A nanobody against a bacterial cytidyltransferase-like protein

The target is a bacterial protein containing a cytidyltransferase-like domain, and the binder is a nanobody (VHH). All structures and outcomes here are computed predictions, untested by experiment.

Target sequence: MIVVAVSGGFDPLHVGHLRSIKEAAKLGDKFMVILTRDDQLIQKKGYCFMPYEERKEILESIEGVDIVVPNVDAGITSNESLKYYRPDIFAKGGDRTEDNMPEIEKTTCKKIGCKIVYGVGGEKIQSSSWLVKKSTEQRNKVLVTAK

Starting nanobody: EVQLVESGGGLVQPGGSLRLSCAASGFTFDGGDAIHWVRRAPGKGEELVAYLLLFFGSTYYADSVKGRFTISADISKNTAYLQMNSLRVEDTAVYYCARTSITDYDSATGLDFDHWGQGTLVTVSS

This is the structural model for those sequences.
């Protein structure tokens, strides 16, 4: 049995995430999402758009997702989570390459016998942070003009 | 009362075998659970011995016990096991069973080991 994992915040989920998840799920027999916690999102990007429990429920509703588990790292990587959950394949989205992947995660995957597959879901077409930024800019325009 | 009860410890000669049991009481193991065996030797800190992720049956073993110990569970009996073979003097310790739900988390602590046993003593001596 081949277990595939992805990691991320999915905050908010978008179509690029959906495509990546569906492609990643085809790489093995069972599929796990290692889901970033709220405190990690605040540390990483300064906010949490949607609480963990809501993000988990949405992800569990996607065809091909077998289980959603919390990231167990103290920081913002998935290194300790990879050591703990021990997937067979760690799938990375379209903007990740061997050159920009954290060295500690590559080392851990080698140690646990986990293959890294890059570029899953094709090229990056959307960003959660960009969506949030764009909506904030639209709201600020309304607030500045509403007097 | 919600608890984990370890049993199966005792005195054994080097090269012998023991099977530890970890029975859940007041709650039921399910596929979202991870079961851990941790040991504490006299005068030493805790060592993670093994764990079992029930959802996929994934296992981990410390290098010191790999090939000698086997973790398993029987969900119908609400019990986890640690089969310990080829026992050595250095395996002497109190062995604890711990459970966490990998599908639930507490934002303050991450995975919460909210169910612990009282431990069972294993003594390996001639």
């Amino acid at each position: 049995m081949i277990v595939v994992a992805v990691s991320g915040g999915f905050d908010p989920l978008h179509v690029g995430h959906l495509r990546s998840i569906k492609e990643a799920a085809k790489l093995g027999d069972k599929f796990m999402v290692i889901l970033t916690r709220d405190d990690q999102l605040i540390q990483k990007k300064g906010y949490c758009f949607m609480p963990y429990e809501e993000r988990k429920e949405i992800l569990e509703s996607i065809e091909g997702v077998d289980i959603v588990v919390p990231n167990v790292d103290a920081g913002i990587t998935s290194n300790e989570s990879l050591k703990y959950y021990r997937p067979d394949i760690f799938a990375k989205g379209g903007d990740r390459t061997e050159d920009n992947m954290p060295e500690i995660e590559k080392t851990t995957c080698k140690k646990i016998g986990c293959k890294i597959v890059y570029g899953v879901g094709g090229e990056k077409i959307q960003s959660s942070s960009w969506l949030v930024k764009k909506s904030t800019e639209q709201r600020n325009k309304v607030l500045v003009t509403a007097k | 009362e919600v608890q984990l009860v370890e049993s199966g410890g005792g005195l054994v000669q080097p090269g012998g075998s023991l099977r530890l049991s970890c029975a859940a009481s007041g709650f039921t193991f399910d596929g979202g659970d991870a079961i851990h065996w941790v040991r504490r030797a006299p005068g030493k800190g805790e060592e993670l011995v093994a764990y079992l992720l029930l959802f996929f049956g994934s296992t981990y073993y410390a290098d010191s016990v790999k090939g000698r110990f086997t973790i398993s569970a029987d969900i119908s009996k609400n019990t986890a096991y640690l089969q310990m073979n080829s026992l050595r003097v250095e395996d002497t310790a109190v062995y604890y069973c711990a459970r966490t739900s990998i599908t639930d988390y507490d934002s303050a602590t991450g995975l919460d080991f909210d169910h612990w046993g009282q431990g069972t003593l294993v003594t390996v001596s001639s």

Residues are numbered sequentially along each chain, without an antibody scheme. The target site combines hydrophobic strand residues (Val3, Met32, Ile67, Val69, Pro70) with Val72 in a loop and a helix bearing Lys83, Tyr84 and Tyr85. Its other polar residues include Arg37, Asp38, Tyr52 and Arg86.

In the starting binder, His36 of CDR1 and Tyr51 and Leu53 of CDR2 meet target Tyr84, while Phe55 and Phe56, also in CDR2, rest against the strands. CDR3 adds Ile102, Thr103, Tyr105 and Leu111. Each step makes one or more swaps in the baseline, the best design so far, and is judged against it.

1. Y51F lowers predicted affinity. Binder Tyr51 lies against target Tyr84 and hydrogen-bonds to the backbone of Lys83 and Tyr84. Phenylalanine keeps the ring but lacks the hydroxyl, and the variant cannot be placed reliably on the target. This suggests that the hydroxyl helps anchor CDR2. The starting design remains the baseline.

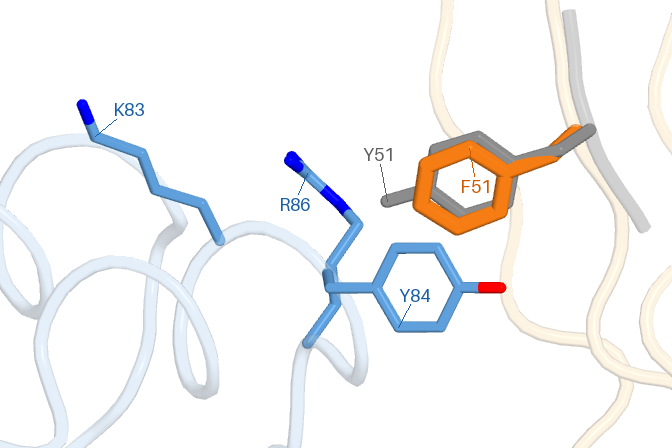
Y51F beside target Lys83, Tyr84 and Arg86, with the old side chain gray, the new one orange and target residues blue. Only one of the repeated predictions is pictured each time, with dashes for its possible hydrogen bonds; the text follows the consensus of the predictions, so the two can differ.

2. I102T is predicted to be harmful. In CDR3, Ile102 sits against target Val69 and Tyr85. Threonine is also branched, but it is smaller and polar, probably a poorer match for this hydrophobic patch. Its own contacts are unknown because the modelled complex is uncertain, and isoleucine stays.

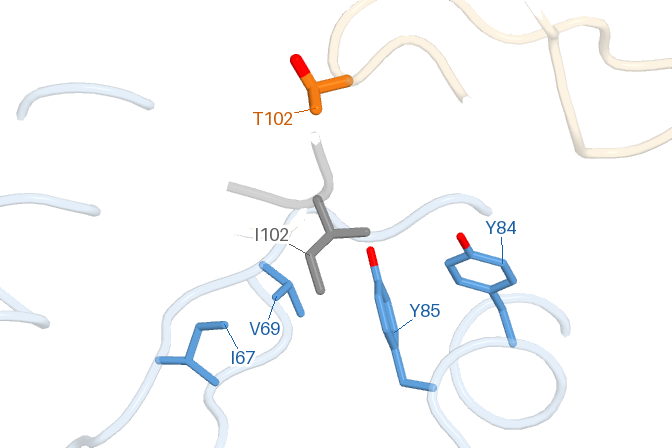
I102T laid onto the earlier pose, with target Ile67, Val69, Tyr84 and Tyr85.

3. With Y51V/F55I/L111F, computed binding goes down. The binder gives up the hydrogen-bonding Tyr51, loses the Phe55 ring beside target Asp66 and Ile67, and gains bulk where its Leu111 meets target Pro70 and Val72. No dependable binding arrangement emerges. Step 1 makes position 51 a suspect, but these swaps cannot be separated, and none is kept.

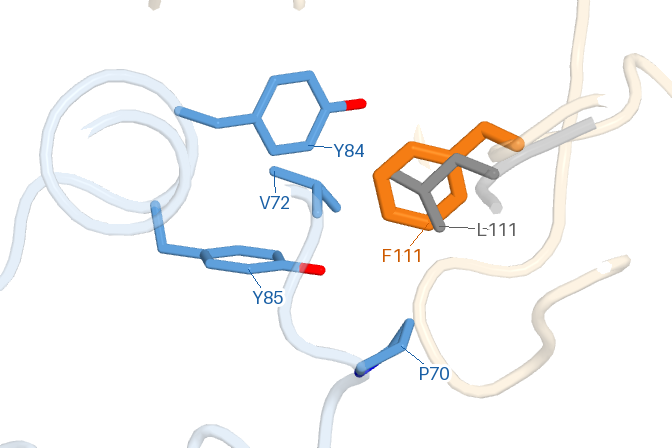
L111F with target Pro70, Val72, Tyr84 and Tyr85.

4. Y51R/T100D/S107A is disfavored by the calculation. In the baseline CDR3, Thr100 only grazes target Tyr84, and Ser107 has no lasting partner. Binder Tyr51 has the most to lose, although the new charge at position 100 may also matter. The variant's placement is too uncertain to decide, and the baseline stands.

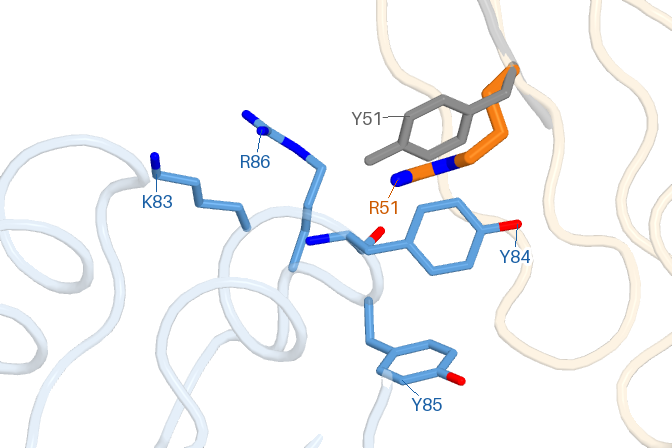
Y51R laid onto the earlier pose, with target Lys83, Tyr84, Tyr85 and Arg86.

5. F56G/S101D/S107F brings a large predicted gain. Binder Phe56 covers target Val3, Met32 and Ile67, whereas glycine only brushes Met1 and Val3. The neighboring binder Phe55 takes over Val3 and Met32, and binder Ser58 gains a hydrogen bond to the backbone of target Arg86. In CDR3, the new Phe107 reaches target Val72, Tyr84 and Tyr85, while binder Leu111 leaves Val72. Position 101 makes no stable contact as serine or aspartate. Removing one ring may let CDR2 settle while adding another fills a hydrophobic patch, but no swap can be credited alone. All three enter the baseline.

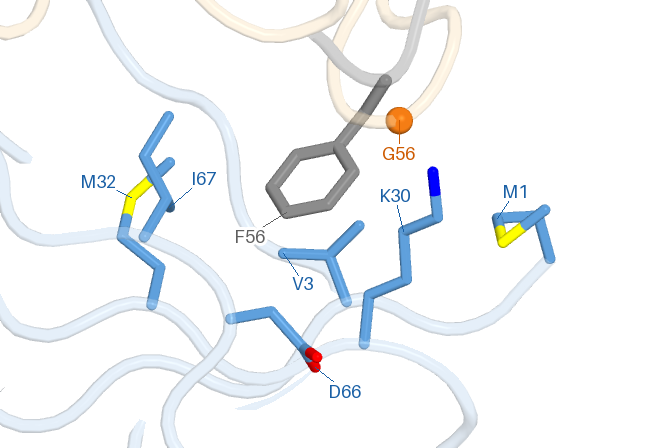
F56G with target Met1, Val3, Lys30, Met32, Asp66 and Ile67.

6. Y51R makes predicted affinity fall sharply. Arginine still leans on target Tyr84 but loses the tyrosine's hydrogen bond to its backbone. Binder Ser58 also loses its bond to target Arg86, and binder Phe107 leaves target Val72 and Tyr85, although binder Leu111 picks up Val72 and Tyr84. A flexible, charged side chain seems unable to replace a hydroxyl held on a rigid ring. Tyrosine stays.

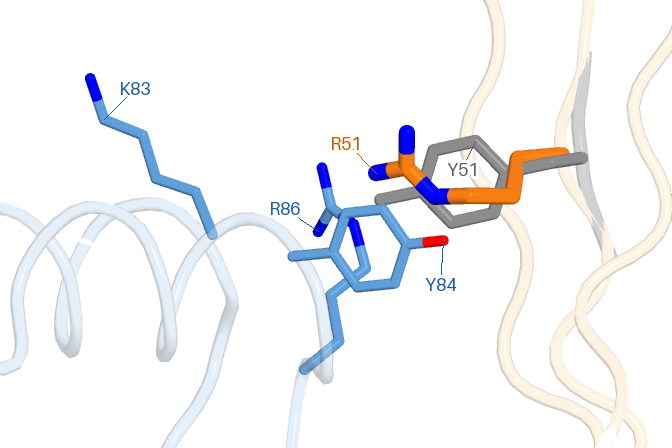
Y51R with target Lys83, Tyr84 and Arg86.

7. L111D is a large predicted loss. Binder Leu111 has no persistent target contact in this baseline, and the variant has no reliable placement, so contacts do not explain the result. Leucine may support the shape of CDR3, or a charge may be costly near the hydrophobic interface. The swap is dropped.

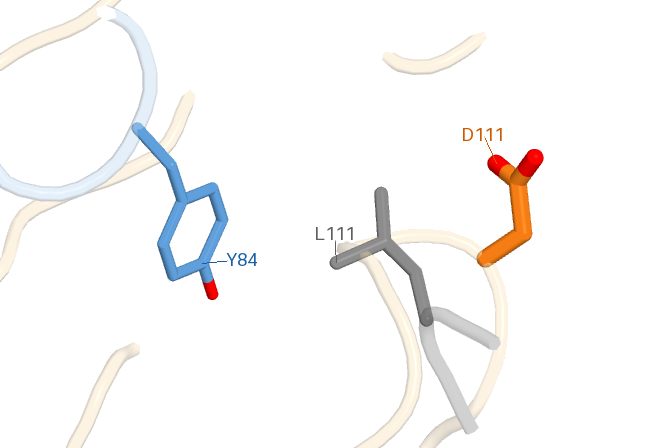
L111D with target Tyr84.

8. G32S is predicted to be helpful. This CDR1 position only skims target Ile67, as either glycine or serine. Elsewhere, binder Tyr51 regains its hydrogen bond to the backbone of target Lys83, while binder Ile102 loses contact with target Tyr85. Serine allows fewer backbone conformations than glycine, so the benefit may come indirectly through loop shape. Ser32 joins the baseline.

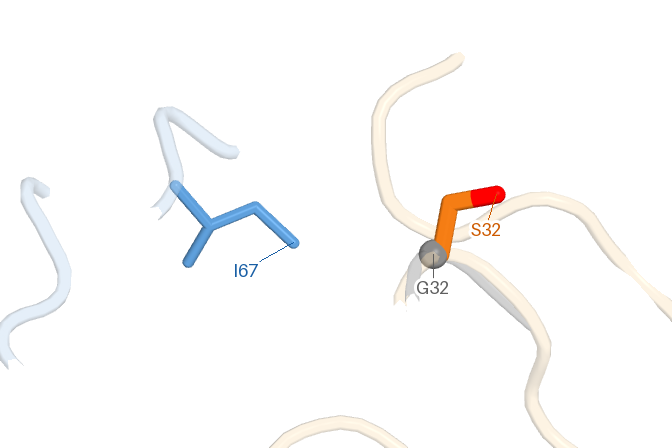
G32S with target Ile67.

9. Y51R/G56N/F107A is strongly disfavored by the calculation. Binder Arg51 touches target Tyr84 but lacks the tyrosine's backbone hydrogen bonds and its contact with Arg86. Binder Asn56 bonds to the backbone of target Tyr85, while binder Ala107 no longer reaches target Val72 or Tyr84. Hydrogen bonds from binder His36 and Ser58 disappear too. New contacts with target Pro70 and Arg86 apparently do not compensate, and the baseline is unchanged.

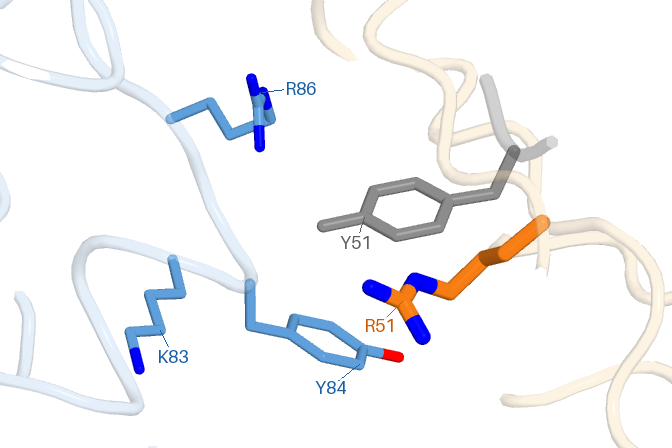
Y51R with target Lys83, Tyr84 and Arg86.

10. Y51R alone, now in the Ser32 baseline, sends computed binding far down. The hydrogen bonds to the backbone of target Lys83 and Tyr84 vanish, as does the bond from binder Ser58 to target Arg86. As in step 6, merely touching Tyr84 appears insufficient, and a positive charge near target Lys83 and Arg86 may add a penalty. The binder keeps Tyr51.

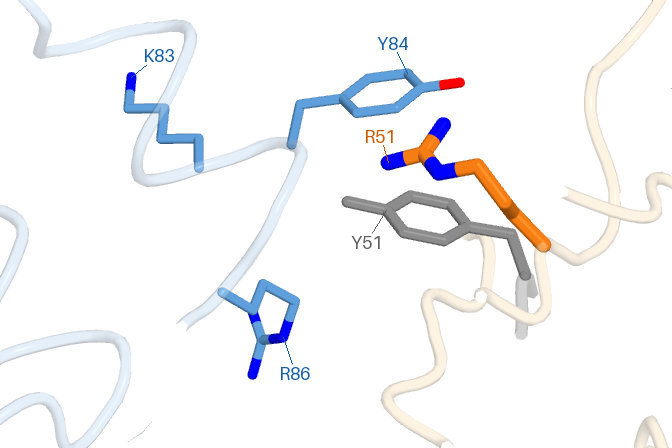
Y51R beside target Lys83, Tyr84 and Arg86.

11. F107V leaves predicted affinity about the same. The phenylalanine contacts target Val72 and Tyr84, whereas valine meets Pro70, and binder Ala108 shifts from target Pro70 to Arg37. An aromatic ring therefore seems dispensable here when a smaller hydrophobic side chain can find another partner. With no clear advantage to valine, Phe107 remains.

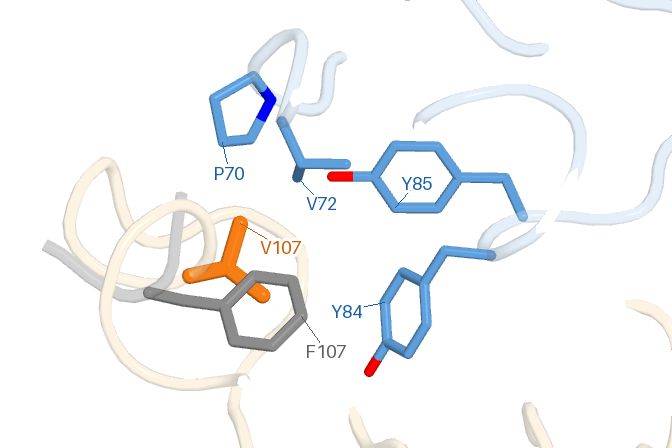
F107V with target Pro70, Val72, Tyr84 and Tyr85.

12. G56N is predicted to be very harmful. Asparagine trades glycine's light touch on target Met1 and Val3 for a hydrogen bond to the backbone of Tyr85, and binder Tyr105 gains one to target Asp39. However, binder Ser58 loses its bond to target Arg86, binder Tyr51 parts from that same residue, and binder Phe55 leaves target Phe31. Glycine probably permits a CDR2 shape that asparagine disturbs, so it stays. A new hydrogen bond has to be weighed against what it displaces.

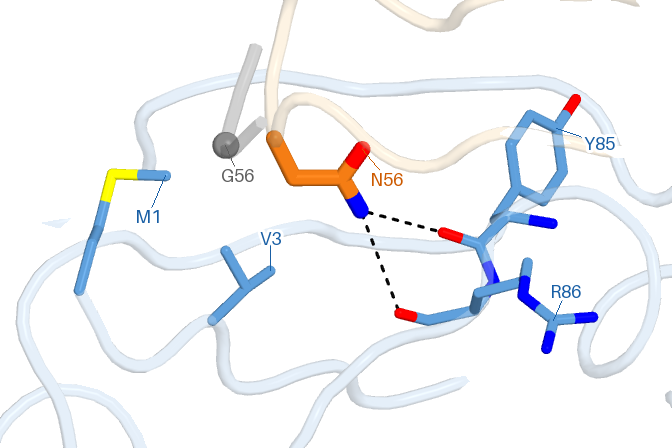
G56N with target Met1, Val3, Tyr85 and Arg86.

13. With A108P, predicted affinity rises. In CDR3, Ala108 touches target Pro70 and Val72, yet proline makes no lasting contact itself. The additions lie elsewhere: binder Phe107 reaches target Pro70, binder Thr109 meets target Val72, and binder Ile102 recovers target Tyr85. Proline restricts the backbone and may hold the loop in a shape that presents these side chains better. Pro108 is carried forward.

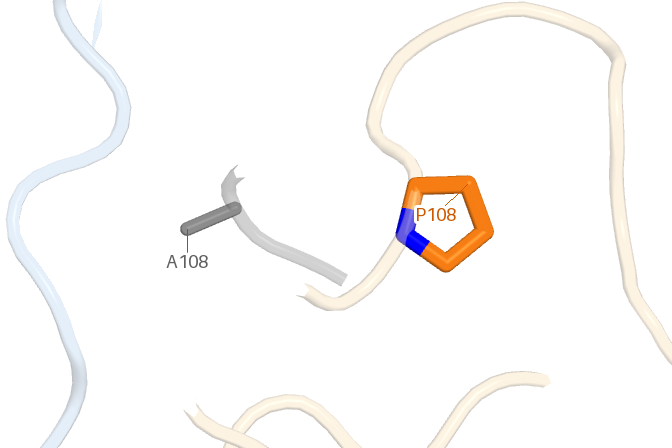
A108P with the old binder laid onto the new pose and no target residue close enough to draw.

14. G31R/Y51P/S58D produces a steep predicted loss. Gly31 in CDR1 has only slight contact with target Ile67, but binder Tyr51 and Ser58 hydrogen-bond to the target backbone at Lys83, Tyr84 and Arg86. Proline and charged aspartate cannot donate hydrogen bonds as those hydroxyls can, which is a plausible cause. The modelled complex is too uncertain to apportion blame, and all three swaps are dropped.

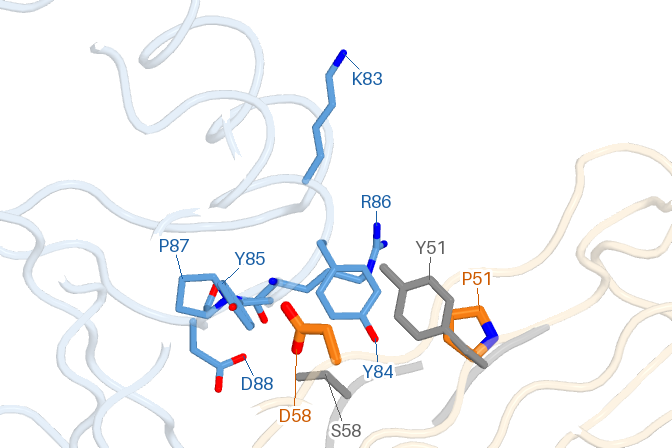
Y51P and S58D laid onto the earlier pose, with target residues Lys83 through Asp88.

15. D104S is predicted to be harmless, with no clear gain. Aspartate and serine alike only brush target Pro70, suggesting that the charge at this CDR3 position contributes little. The baseline keeps Asp104.

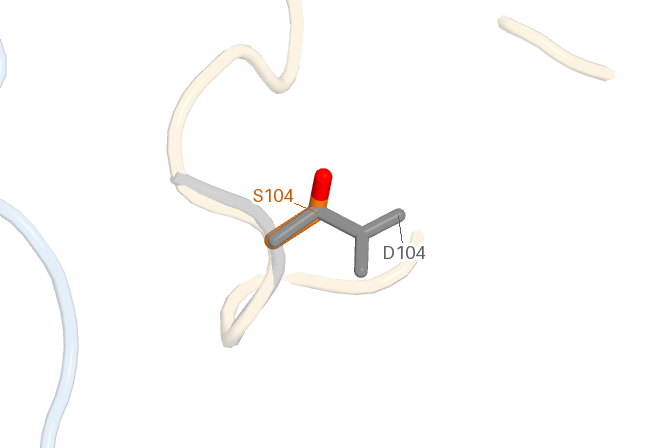
D104S, with no target residue close enough to draw.

16. For G56P/T103I/F107Y, computed binding goes down steeply. Proline constrains the binder where Gly56 allows freedom, isoleucine enlarges the side chain facing target Ile67, and tyrosine adds a hydroxyl to the ring lying among target Pro70, Val72, Tyr84 and Tyr85. Step 12 points to the lost glycine, but without a trustworthy complex or separate swaps the cause remains open. The baseline holds.

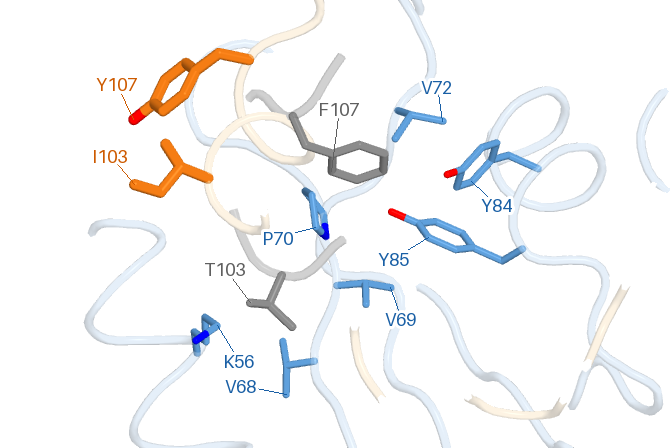
F107Y and T103I laid onto the earlier pose, with target residues including Val69, Pro70, Val72, Tyr84 and Tyr85.

17. Y105D greatly lowers predicted affinity. In CDR3, Tyr105 rests against target Arg37 and Tyr52 and hydrogen-bonds to the backbone of Asp38. Aspartate might seem a natural partner for arginine, but it probably lacks the reach and broad surface needed here. The variant cannot be positioned with confidence, and tyrosine stays.

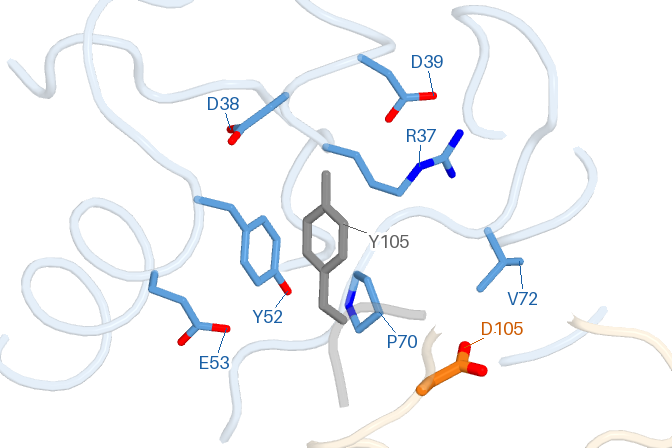
Y105D laid onto the earlier pose, with target residues including Arg37, Asp38, Asp39 and Tyr52.

The best design of the series is the baseline from step 13, carrying G32S/F56G/S101D/S107F/A108P. Its predicted binding is far better than that of the starting nanobody, and its interface is modelled with confidence.

Final nanobody: EVQLVESGGGLVQPGGSLRLSCAASGFTFDGSDAIHWVRRAPGKGEELVAYLLLFGGSTYYADSVKGRFTISADISKNTAYLQMNSLRVEDTAVYYCARTDITDYDFPTGLDFDHWGQGTLVTVSS

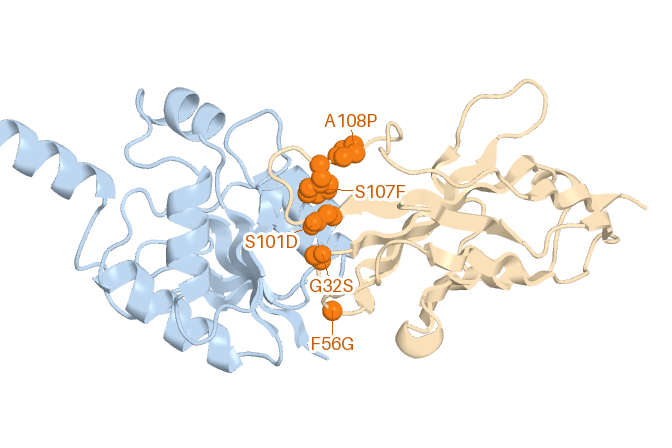
The final complex, with the target pale blue, the binder pale orange and side chains that differ from the start as orange spheres.

Against this target, the predictions favor hydrophobic coverage anchored by hydrogen bonds to the target backbone. In CDR2, that means Tyr51 and Ser58 bonding to the target stretch from Lys83 to Arg86, supported by binder His36, Leu53 and Thr59. Binder Phe55 spreads over the strands around target Val3, Met32 and Ile67, with glycine favored beside it at position 56.

In CDR3, the predictions favor hydrophobic Ile102 over target Val69 and Tyr85, a tyrosine at 105 by target Arg37 and Tyr52, and phenylalanine or valine at 107 near target Pro70. Binder Pro108, like Ser32 in CDR1, is favored despite little direct contact, perhaps for loop shape. The calculations argue against replacing binder Tyr51, even with phenylalanine, and against asparagine at 56, threonine at 102, or aspartate at 105 or 111.